The target is the CRISPR system Cms protein Csm2 from Peptoniphilus indolicus, a small subunit of an RNA-guided bacterial defence complex; the sequence used here may be one domain of it. The binder is a nanobody, which meets its target mainly through three loops, CDR1, CDR2 and CDR3.

The chemical problem is a mixed surface. The site is built from helices, and it sets greasy and aromatic side chains (V8, L33, V36, Y40, A107, A110, Y111, Y114) among charged ones (R30, E41, K44, E106, K113). A binder has to bury oily surface against the first group without leaving the second group's charges unanswered. Too much polarity wastes the greasy patches, and too much bulk may not fit between helices.

Nothing here is measured: the structures are computer predictions, and every outcome is a computed judgement of the modelled interface. Each mutant is compared with the parent sequence, meaning the best design so far. Numbering simply counts along each chain as shown.

Target sequence: MISKLGYVDEAEKIIKNLSERKLLNTNQIRKILSKVSVIYEKAKRKTGNLTEQEKMDLQVLRAHLIYDSGRDEGVRRFVSEAKLVENIKEIGDSREKLLIFCGYMEALVAYHKYYLANKSN

Starting nanobody: QVQLQESGGGLVQAGGSLRLSCAASGTIDDLDAMGWYRQAPGKQREWVAGIGRLGLTLYADFVKGRFTISRDNAKNTVFLQMNSLKPEDTAVYYCNRIDLPSKKALGPWGKGTQVTVSS

Structure prediction before any mutation:
């Protein structure tokens, strides 16, 4: 459900809402971004449908997000509000959707860092 | 500390194309996001486009699909492909590190590269 043309605005809205309660700390965000960065760097170098390894890497990411959500309310809220599990499942075999998901994650992180540094009013 | 050098500017007729390059010295991992800016004579410097490390791209409204920002992380280089150039695009173009949400430049300005579009 990530809009190719609107995902940046969607990410801003999600993080603004989260900032009104409690944001993830810097270390939590870095951990998530680091995992996505590895997936992105491999995926951007290829064309065609996702390889079996790329699909497996996504399922590992999904599992990590679910696990961390069970242990930390902040992570649970972030994962739920951004619909990360649902969005990963929707990627399926599509390299285009994977790359859009990576950009969506980057937008979420960018706005999160912005609000964390400035503390919304 | 990262040093940035712009290149690829020049004189081109309206409707023409140019590809600008921004070469970075230093580690690219410290450059999560990069942006292009421009300054026409007598005007304030304005943001043109931005690109994140994971493929997030943003463009100013006046670009209207004419420009494309890209990056090659292995070569520490960011590009701005400018198509369908108009005389209004005449300016010195600069690259810099950027805070994507605010579009603010985060580092010092380089010399820039002159783009001149003749009618």

Problem: Can you tell me whether R53->L, in CDR2 of the binder, improves or worsens binding to the target?

Solution: Worsens it, according to the prediction, so the parent sequence stays as it was. In the parent, the backbone of R53 hydrogen-bonds to the target's E106. In the mutant, the model can't place L53 with confidence, so that bond can't be counted on. The substitution also swaps a positive charge for a greasy side chain close to an acidic residue, which may be part of the cost.

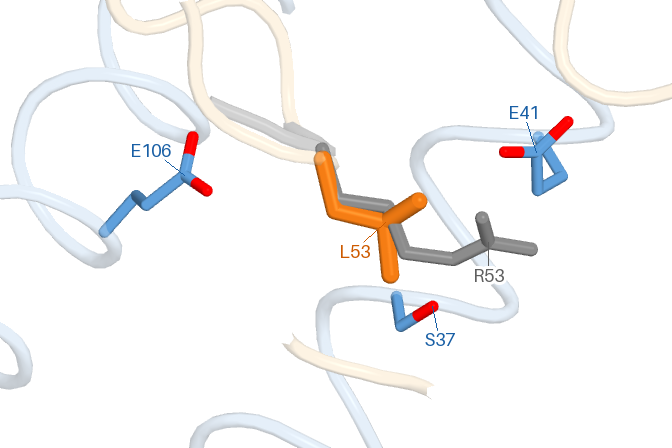
The R53->L substitution in close-up, old side chain in gray and new one in orange, with target residues S37, E41 and E106 in blue. Dashes in these pictures mark polar contacts in a single prediction; a bond that most other predictions lack is treated as absent in the text.

Problem: Evaluate I98->V, at the start of CDR3: better binder, worse binder, or equivalent?

Solution: Better binder, by prediction, and V98 joins the parent sequence. Neither the old isoleucine nor the new valine holds a steady contact with the target. The two side chains are both greasy and differ by a single carbon, so the change is a small one. The contacts don't explain the gain.

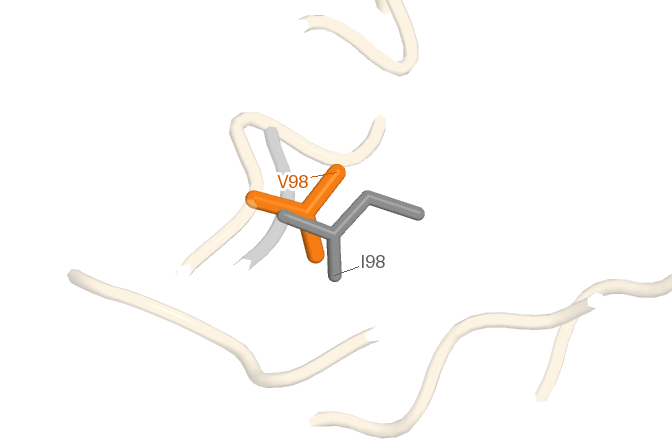
The I98->V substitution in close-up, with no target residue near enough to be drawn.

Problem: How does the R53->Q mutant stack up against the parent sequence, which now carries V98?

Solution: Roughly level in the prediction, so R53 is kept. The backbone hydrogen bond to the target's E106 is there before and after. Glutamine gives up arginine's positive charge but remains polar, and since the one listed contact comes from the backbone, it seems reasonable that this exchange of side chains changes little.

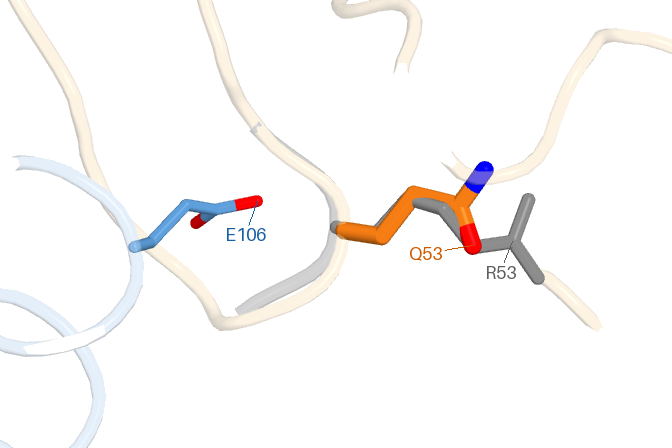
The R53->Q substitution in close-up, beside target residue E106.

Problem: State whether the pair L31->D in CDR1 and L54->T in CDR2 is favourable or unfavourable for binding.

Solution: Unfavourable, the model predicts, and neither substitution is carried forward. L31 packs against the target's R30 and K113 and makes a backbone hydrogen bond to K113; D31 replaces all that with a salt bridge to R30. L54 lies against L33, V36, S37, Y40, C102 and E106. T54 keeps only V36, S37 and Y40 from that packing, though it adds hydrogen bonds to C102, G103 and E106. The new polar contacts perhaps don't repay the lost greasy ones, but the pair can't show which substitution costs more.

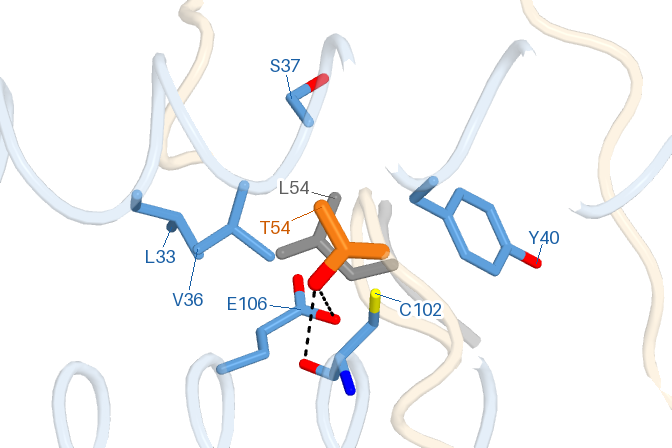
The L54->T substitution in close-up, with target residues L33, V36, S37, Y40, C102 and E106.

Problem: Can you tell me whether L56->N, in CDR2, improves or worsens binding to the target?

Solution: Worsens it, and by a large margin in the prediction; the parent sequence keeps its leucine. L56 packs on the target's Y7, E106 and A107, and its backbone hydrogen-bonds to E106. With asparagine there, the model no longer settles on a dependable position for the residue. Asparagine is polar and a poor stand-in for leucine's greasy surface, which is a likely reason for the loss.

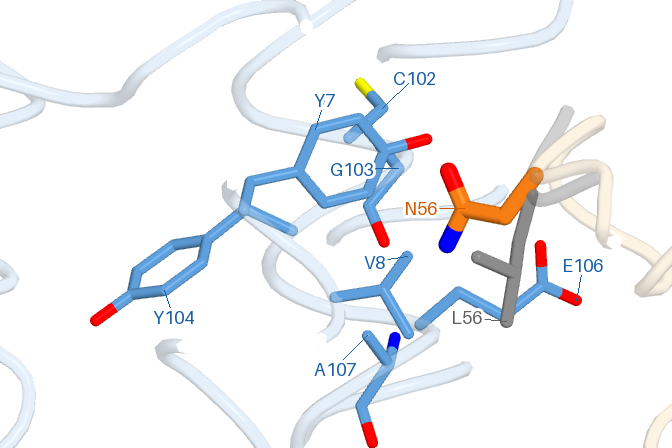
The L56->N substitution in close-up, laid onto the earlier design's pose, near target residues Y7, V8, C102, G103, Y104, E106 and A107.

Problem: Evaluate the double mutant D29->H in CDR1 with R53->A in CDR2: better binder, worse binder, or equivalent?

Solution: Worse binder, as modelled, and the parent sequence stands. D29 forms a salt bridge with the target's R30, while H29 finds no steady partner. Nearby, the packing of L31 on R30 and the salt bridge from D32 to K113 disappear too. A53 still makes the backbone hydrogen bond to E106. Losing an acid that faces a basic residue is a plausible cause, though with two substitutions made together the blame can't be assigned firmly.

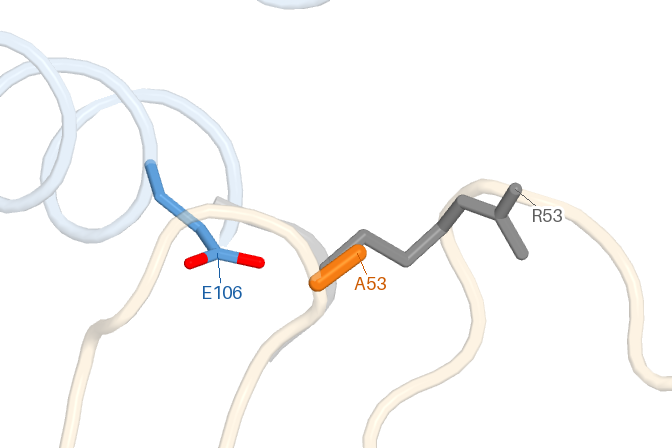
The R53->A substitution in close-up, beside target residue E106.

Problem: How does L56->D, in CDR2, stack up against the parent sequence on binding?

Solution: Far behind it, by prediction, and L56 stays. The leucine's packing on the target's Y7, E106 and A107, together with its backbone hydrogen bond to E106, gives way to a residue the model can't position reliably. Aspartate is not only polar but negatively charged, and it would sit close to the acidic E106, so both lost greasy contact and like charges may count against it.

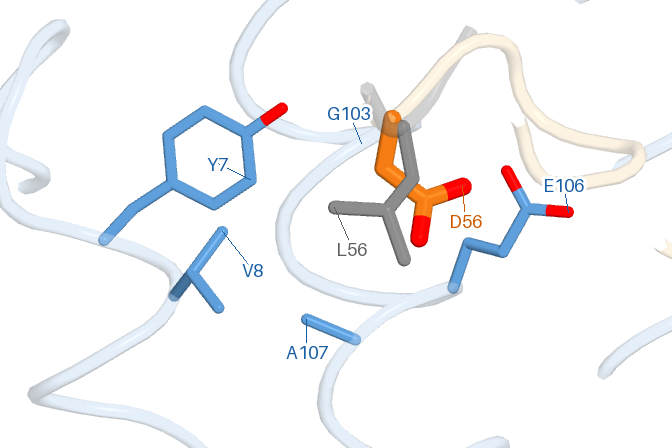
The L56->D substitution in close-up, laid onto the earlier design's pose, near target residues Y7, V8, G103, E106 and A107.

Problem: State whether G52->R together with L56->Q, both in CDR2, is favourable or unfavourable for binding.

Solution: Strongly unfavourable in the prediction, so both positions revert to the parent. G52 has only slight contact with the target's E106, whereas L56 packs on Y7, E106 and A107 and adds a backbone hydrogen bond to E106. Neither R52 nor Q56 gets a trustworthy placement. Glutamine is close to leucine in size but polar, which may suit this greasy contact badly; how much the large, charged arginine adds to the loss can't be separated.

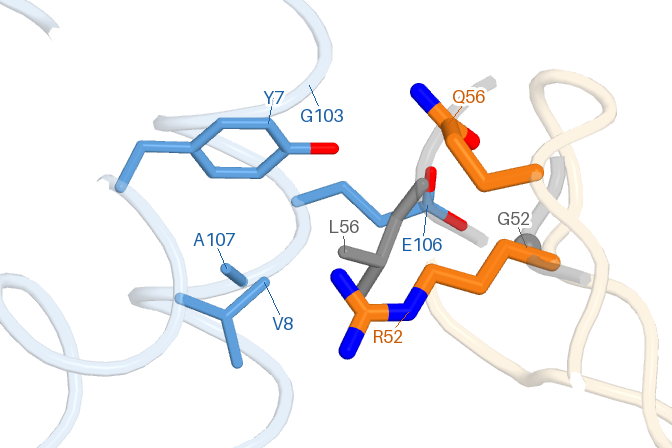
The G52->R and L56->Q substitutions in close-up, near target residues Y7, V8, G103, E106 and A107.

Problem: Can you tell me whether T57->S, in CDR2, improves or worsens binding to the target?

Solution: Improves it, the computation suggests, and S57 enters the parent sequence alongside V98. Threonine and serine both carry a hydroxyl group, and serine merely lacks a methyl. Neither makes a steady contact with the target, so the interface gives no reason for the gain.

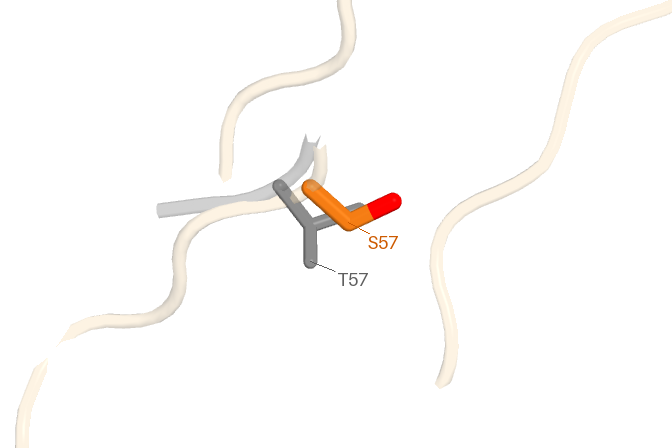
The T57->S substitution in close-up, with no target residue near enough to be drawn.

Problem: Evaluate L54->G, in CDR2: better binder, worse binder, or equivalent?

Solution: Much the worse binder, by prediction, and the parent keeps L54. That leucine touches a whole cluster on the target, L33, V36, S37, Y40, C102 and E106, and its backbone hydrogen-bonds to E106. Glycine has no side chain to fill the same space, and the model isn't sure where G54 goes. Losing that much buried surface probably accounts for a good part of the damage.

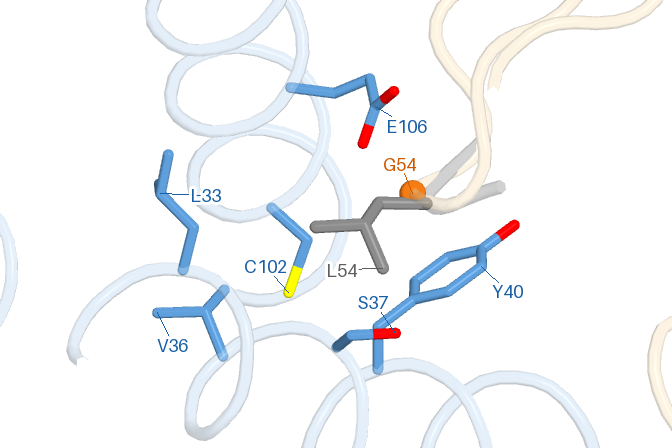
The L54->G substitution in close-up, with target residues L33, V36, S37, Y40, C102 and E106.

Problem: How does the P101->W mutant, changed in CDR3, stack up against the parent sequence?

Solution: Far behind it in the prediction, so the proline remains. P101 packs on the target's A110, Y111 and Y114. W101 keeps both tyrosines, drops A110 and reaches V8 instead. The number of partners hardly changes, then, and a simple loss of contact isn't the explanation. Tryptophan is much larger than proline, and the site may not accommodate that bulk without strain.

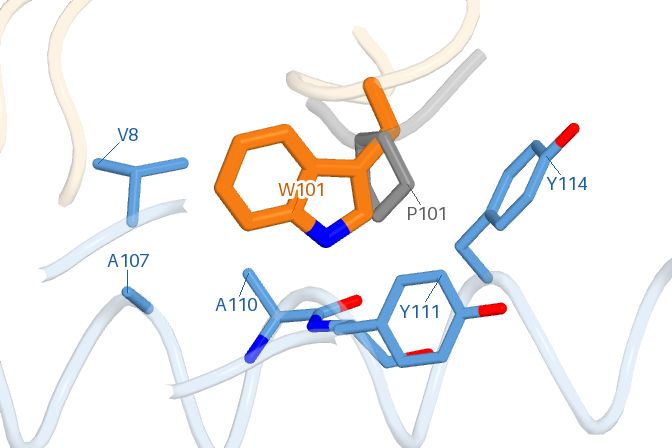
The P101->W substitution in close-up, with target residues V8, A107, A110, Y111 and Y114.

Problem: State whether A33->G in CDR1 combined with P101->A in CDR3 is favourable or unfavourable for binding.

Solution: Strongly favourable, as predicted, and both substitutions pass into the parent sequence. Position 33 has no steady contact with the target before or after. A101 still packs on Y111 and Y114 but lets go of A110. Elsewhere, L31 gains packing on I29 and loses its backbone hydrogen bond to K113, while L100 now packs on E106. Both new side chains are smaller, which may let the neighbouring loops settle more closely, but the pair doesn't reveal which one matters more.

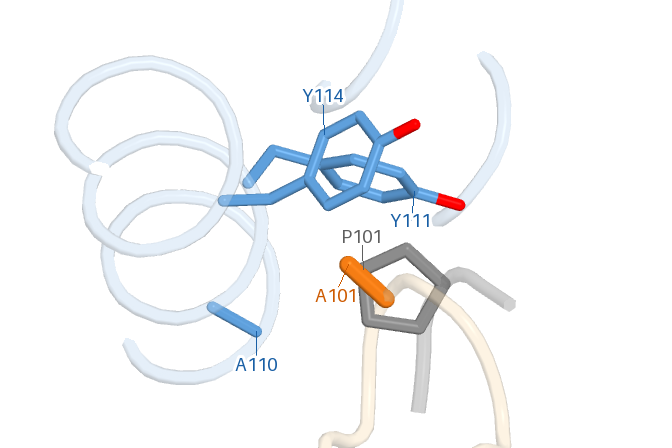
The P101->A substitution in close-up, with target residues A110, Y111 and Y114.

Problem: Can you tell me whether G55->I in CDR2 plus A101->F in CDR3 improves or worsens binding to the target?

Solution: Worsens it, heavily, in the model's estimate; the parent sequence is unchanged. I55 keeps the backbone hydrogen bond to the target's E106 and adds packing on Y40. F101 holds Y111 and Y114 and gains V8 and A110, and L100 picks up A110 as well. Yet L31 loses I29 and K113, and L54 loses V36. Two bulkier side chains may be pushing other contacts out of place, though their shares can't be told apart.

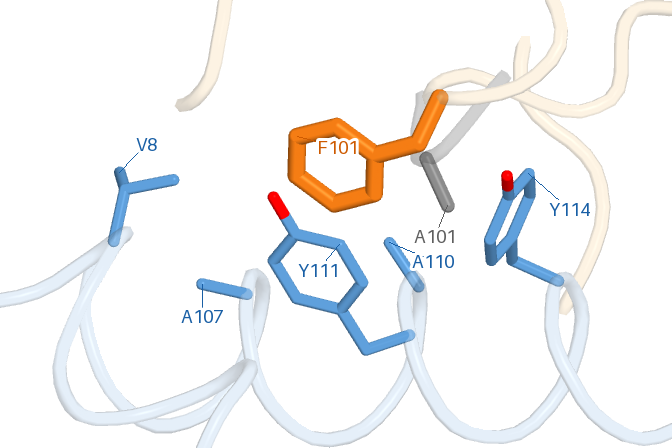
The A101->F substitution in close-up, with target residues V8, A107, A110, Y111 and Y114.

Problem: Evaluate L31->F in CDR1 with R53->E in CDR2: better binder, worse binder, or equivalent?

Solution: A far worse binder, by prediction, and neither substitution is kept. L31 packs on the target's I29, R30 and K113; F31 holds on to R30, trades the others for L33 and V109, and the salt bridge from D29 to R30 is lost. In this parent R53 hydrogen-bonds to S37 as well as through its backbone to E106, and E53 retains only the backbone bond. Placing a negative charge near E106 is a possible handicap, but the two changes arrive together.

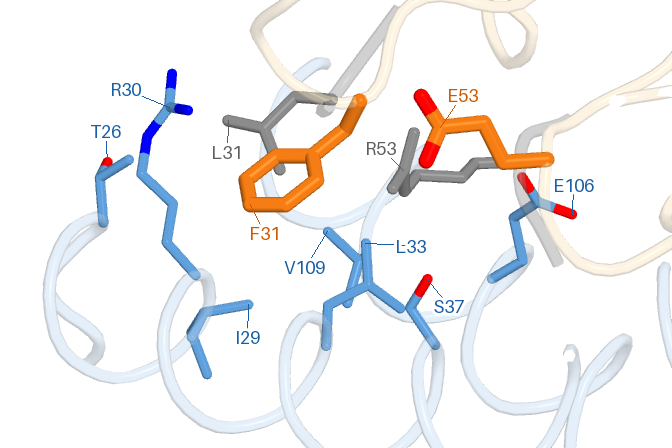
The L31->F and R53->E substitutions in close-up, with target residues T26, I29, R30, L33, S37, E106 and V109.

Problem: How does L54->P, in CDR2, stack up against the parent sequence on binding?

Solution: A long way behind it, the prediction says, and L54 is retained. The leucine packs on the target's L33, V36, S37, Y40, C102 and E106 and makes a backbone hydrogen bond to E106. The model has little confidence in where P54 lies. Proline is greasy too, so polarity isn't the issue; its rigid ring restricts the backbone, and that may not suit this stretch of loop.

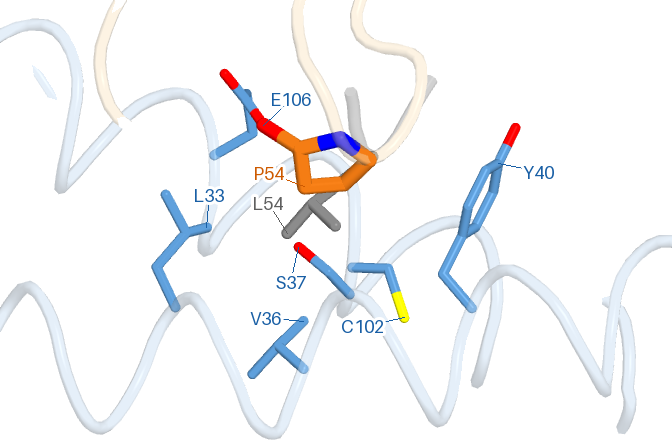
The L54->P substitution in close-up, with target residues L33, V36, S37, Y40, C102 and E106.

Problem: State whether L100->I, in CDR3, is favourable or unfavourable for binding.

Solution: Neither; it looks neutral in the prediction, and the parent sequence keeps L100. Leucine packs on the target's E106, and isoleucine does the same while also touching A110. The two are greasy side chains of equal size, differing only in where they branch, so a similar result is unsurprising.

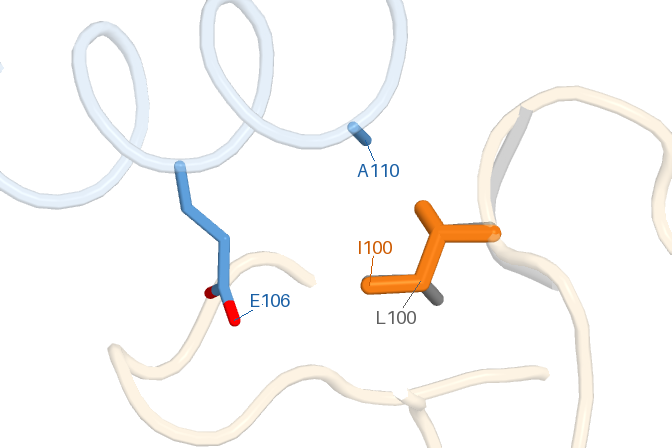
The L100->I substitution in close-up, with target residues E106 and A110.

Problem: Can you tell me whether R53->L, tried again in the parent that now carries G33, S57, V98 and A101, improves or worsens binding to the target?

Solution: Neither; it is predicted to be neutral, and R53 stays. Here the model places L53 confidently. The hydrogen bond from R53 to the target's S37 is lost, packing on L33 appears, and the backbone hydrogen bond to E106 survives. One polar contact seems to be exchanged for one greasy contact at little net cost. In the starting design the same substitution came out worse, so its effect depends on the surrounding sequence.

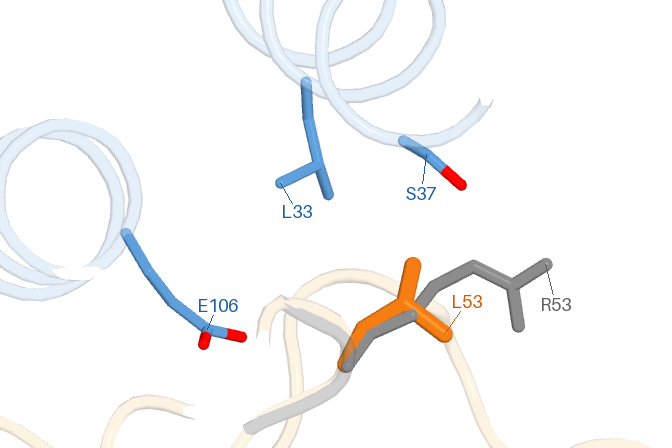
The R53->L substitution in close-up in the later parent, with target residues L33, S37 and E106.

Problem: Evaluate L54->T, this time on its own: better binder, worse binder, or equivalent?

Solution: Equivalent, as far as the prediction can tell, so the parent sequence goes forward unchanged. T54 still packs on the target's L33, V36, S37 and Y40. It gives up packing on C102 and E106 but hydrogen-bonds to the backbone of C102, to G103 backbone to backbone, and to E106 through both side chain and backbone. L100 loses its packing on E106. Threonine is part greasy and part polar, which may be how it balances the account.

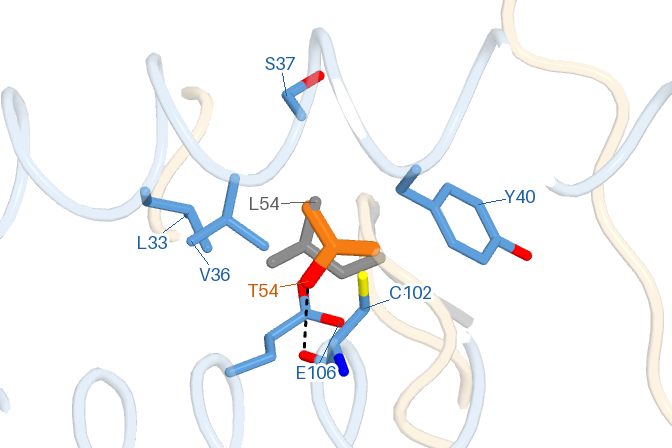
The L54->T substitution in close-up in the later parent, with target residues L33, V36, S37, Y40, C102 and E106.

The overall best is therefore the parent sequence carrying A33->G, T57->S, I98->V and P101->A, and it is predicted to be far better than the starting design.

Final nanobody: QVQLQESGGGLVQAGGSLRLSCAASGTIDDLDGMGWYRQAPGKQREWVAGIGRLGLSLYADFVKGRFTISRDNAKNTVFLQMNSLKPEDTAVYYCNRVDLASKKALGPWGKGTQVTVSS

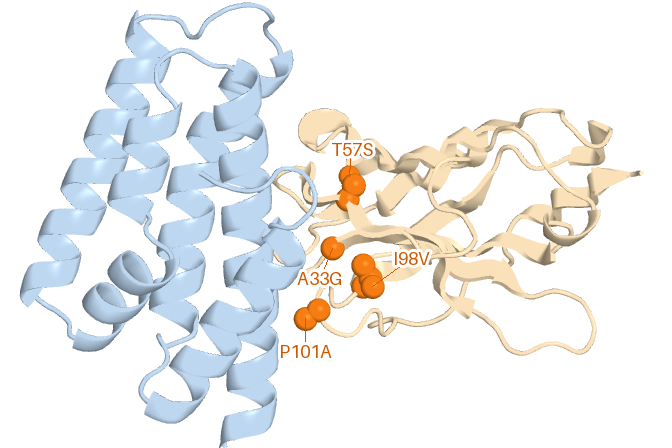
The whole final complex, with the target in pale blue, the binder in pale orange, and the side chains that differ from the start shown as orange spheres.

What does this target want from a binder? The predictions put CDR2 at the centre. Position 56 favors leucine against Y7, E106 and A107: asparagine and aspartate each cost a great deal alone, and glutamine did so alongside G52->R. Position 54 needs a side chain that fills the cluster from L33 to Y40 and reaches C102 and E106. Leucine does this, and threonine matches it in the final background, while glycine and proline are best avoided.

Position 53 is more forgiving. Arginine and glutamine look alike, and leucine depends on its background. Alanine and glutamate appeared only in losing pairs, so they remain unresolved. The backbone bond to E106 persisted in those pairs too, so it isn't enough by itself.

In CDR3, the predictions favor a small residue at 101 beside Y111 and Y114. Tryptophan lost badly alone and phenylalanine lost within a pair, while alanine arrived in a winning pair, so its own share is uncertain. Position 100 accepts leucine or isoleucine.

In CDR1, the sensible course is to keep leucine at 31 and the acids at 29 and 32, which answer the basic R30 and K113. The evidence is softer here, because changes at 31 and 29 were tried only in combination and 32 was never changed. Finally, the gains at 57 and 98 came without any steady contact with the target, a reminder that positions away from the interface can also be worth testing.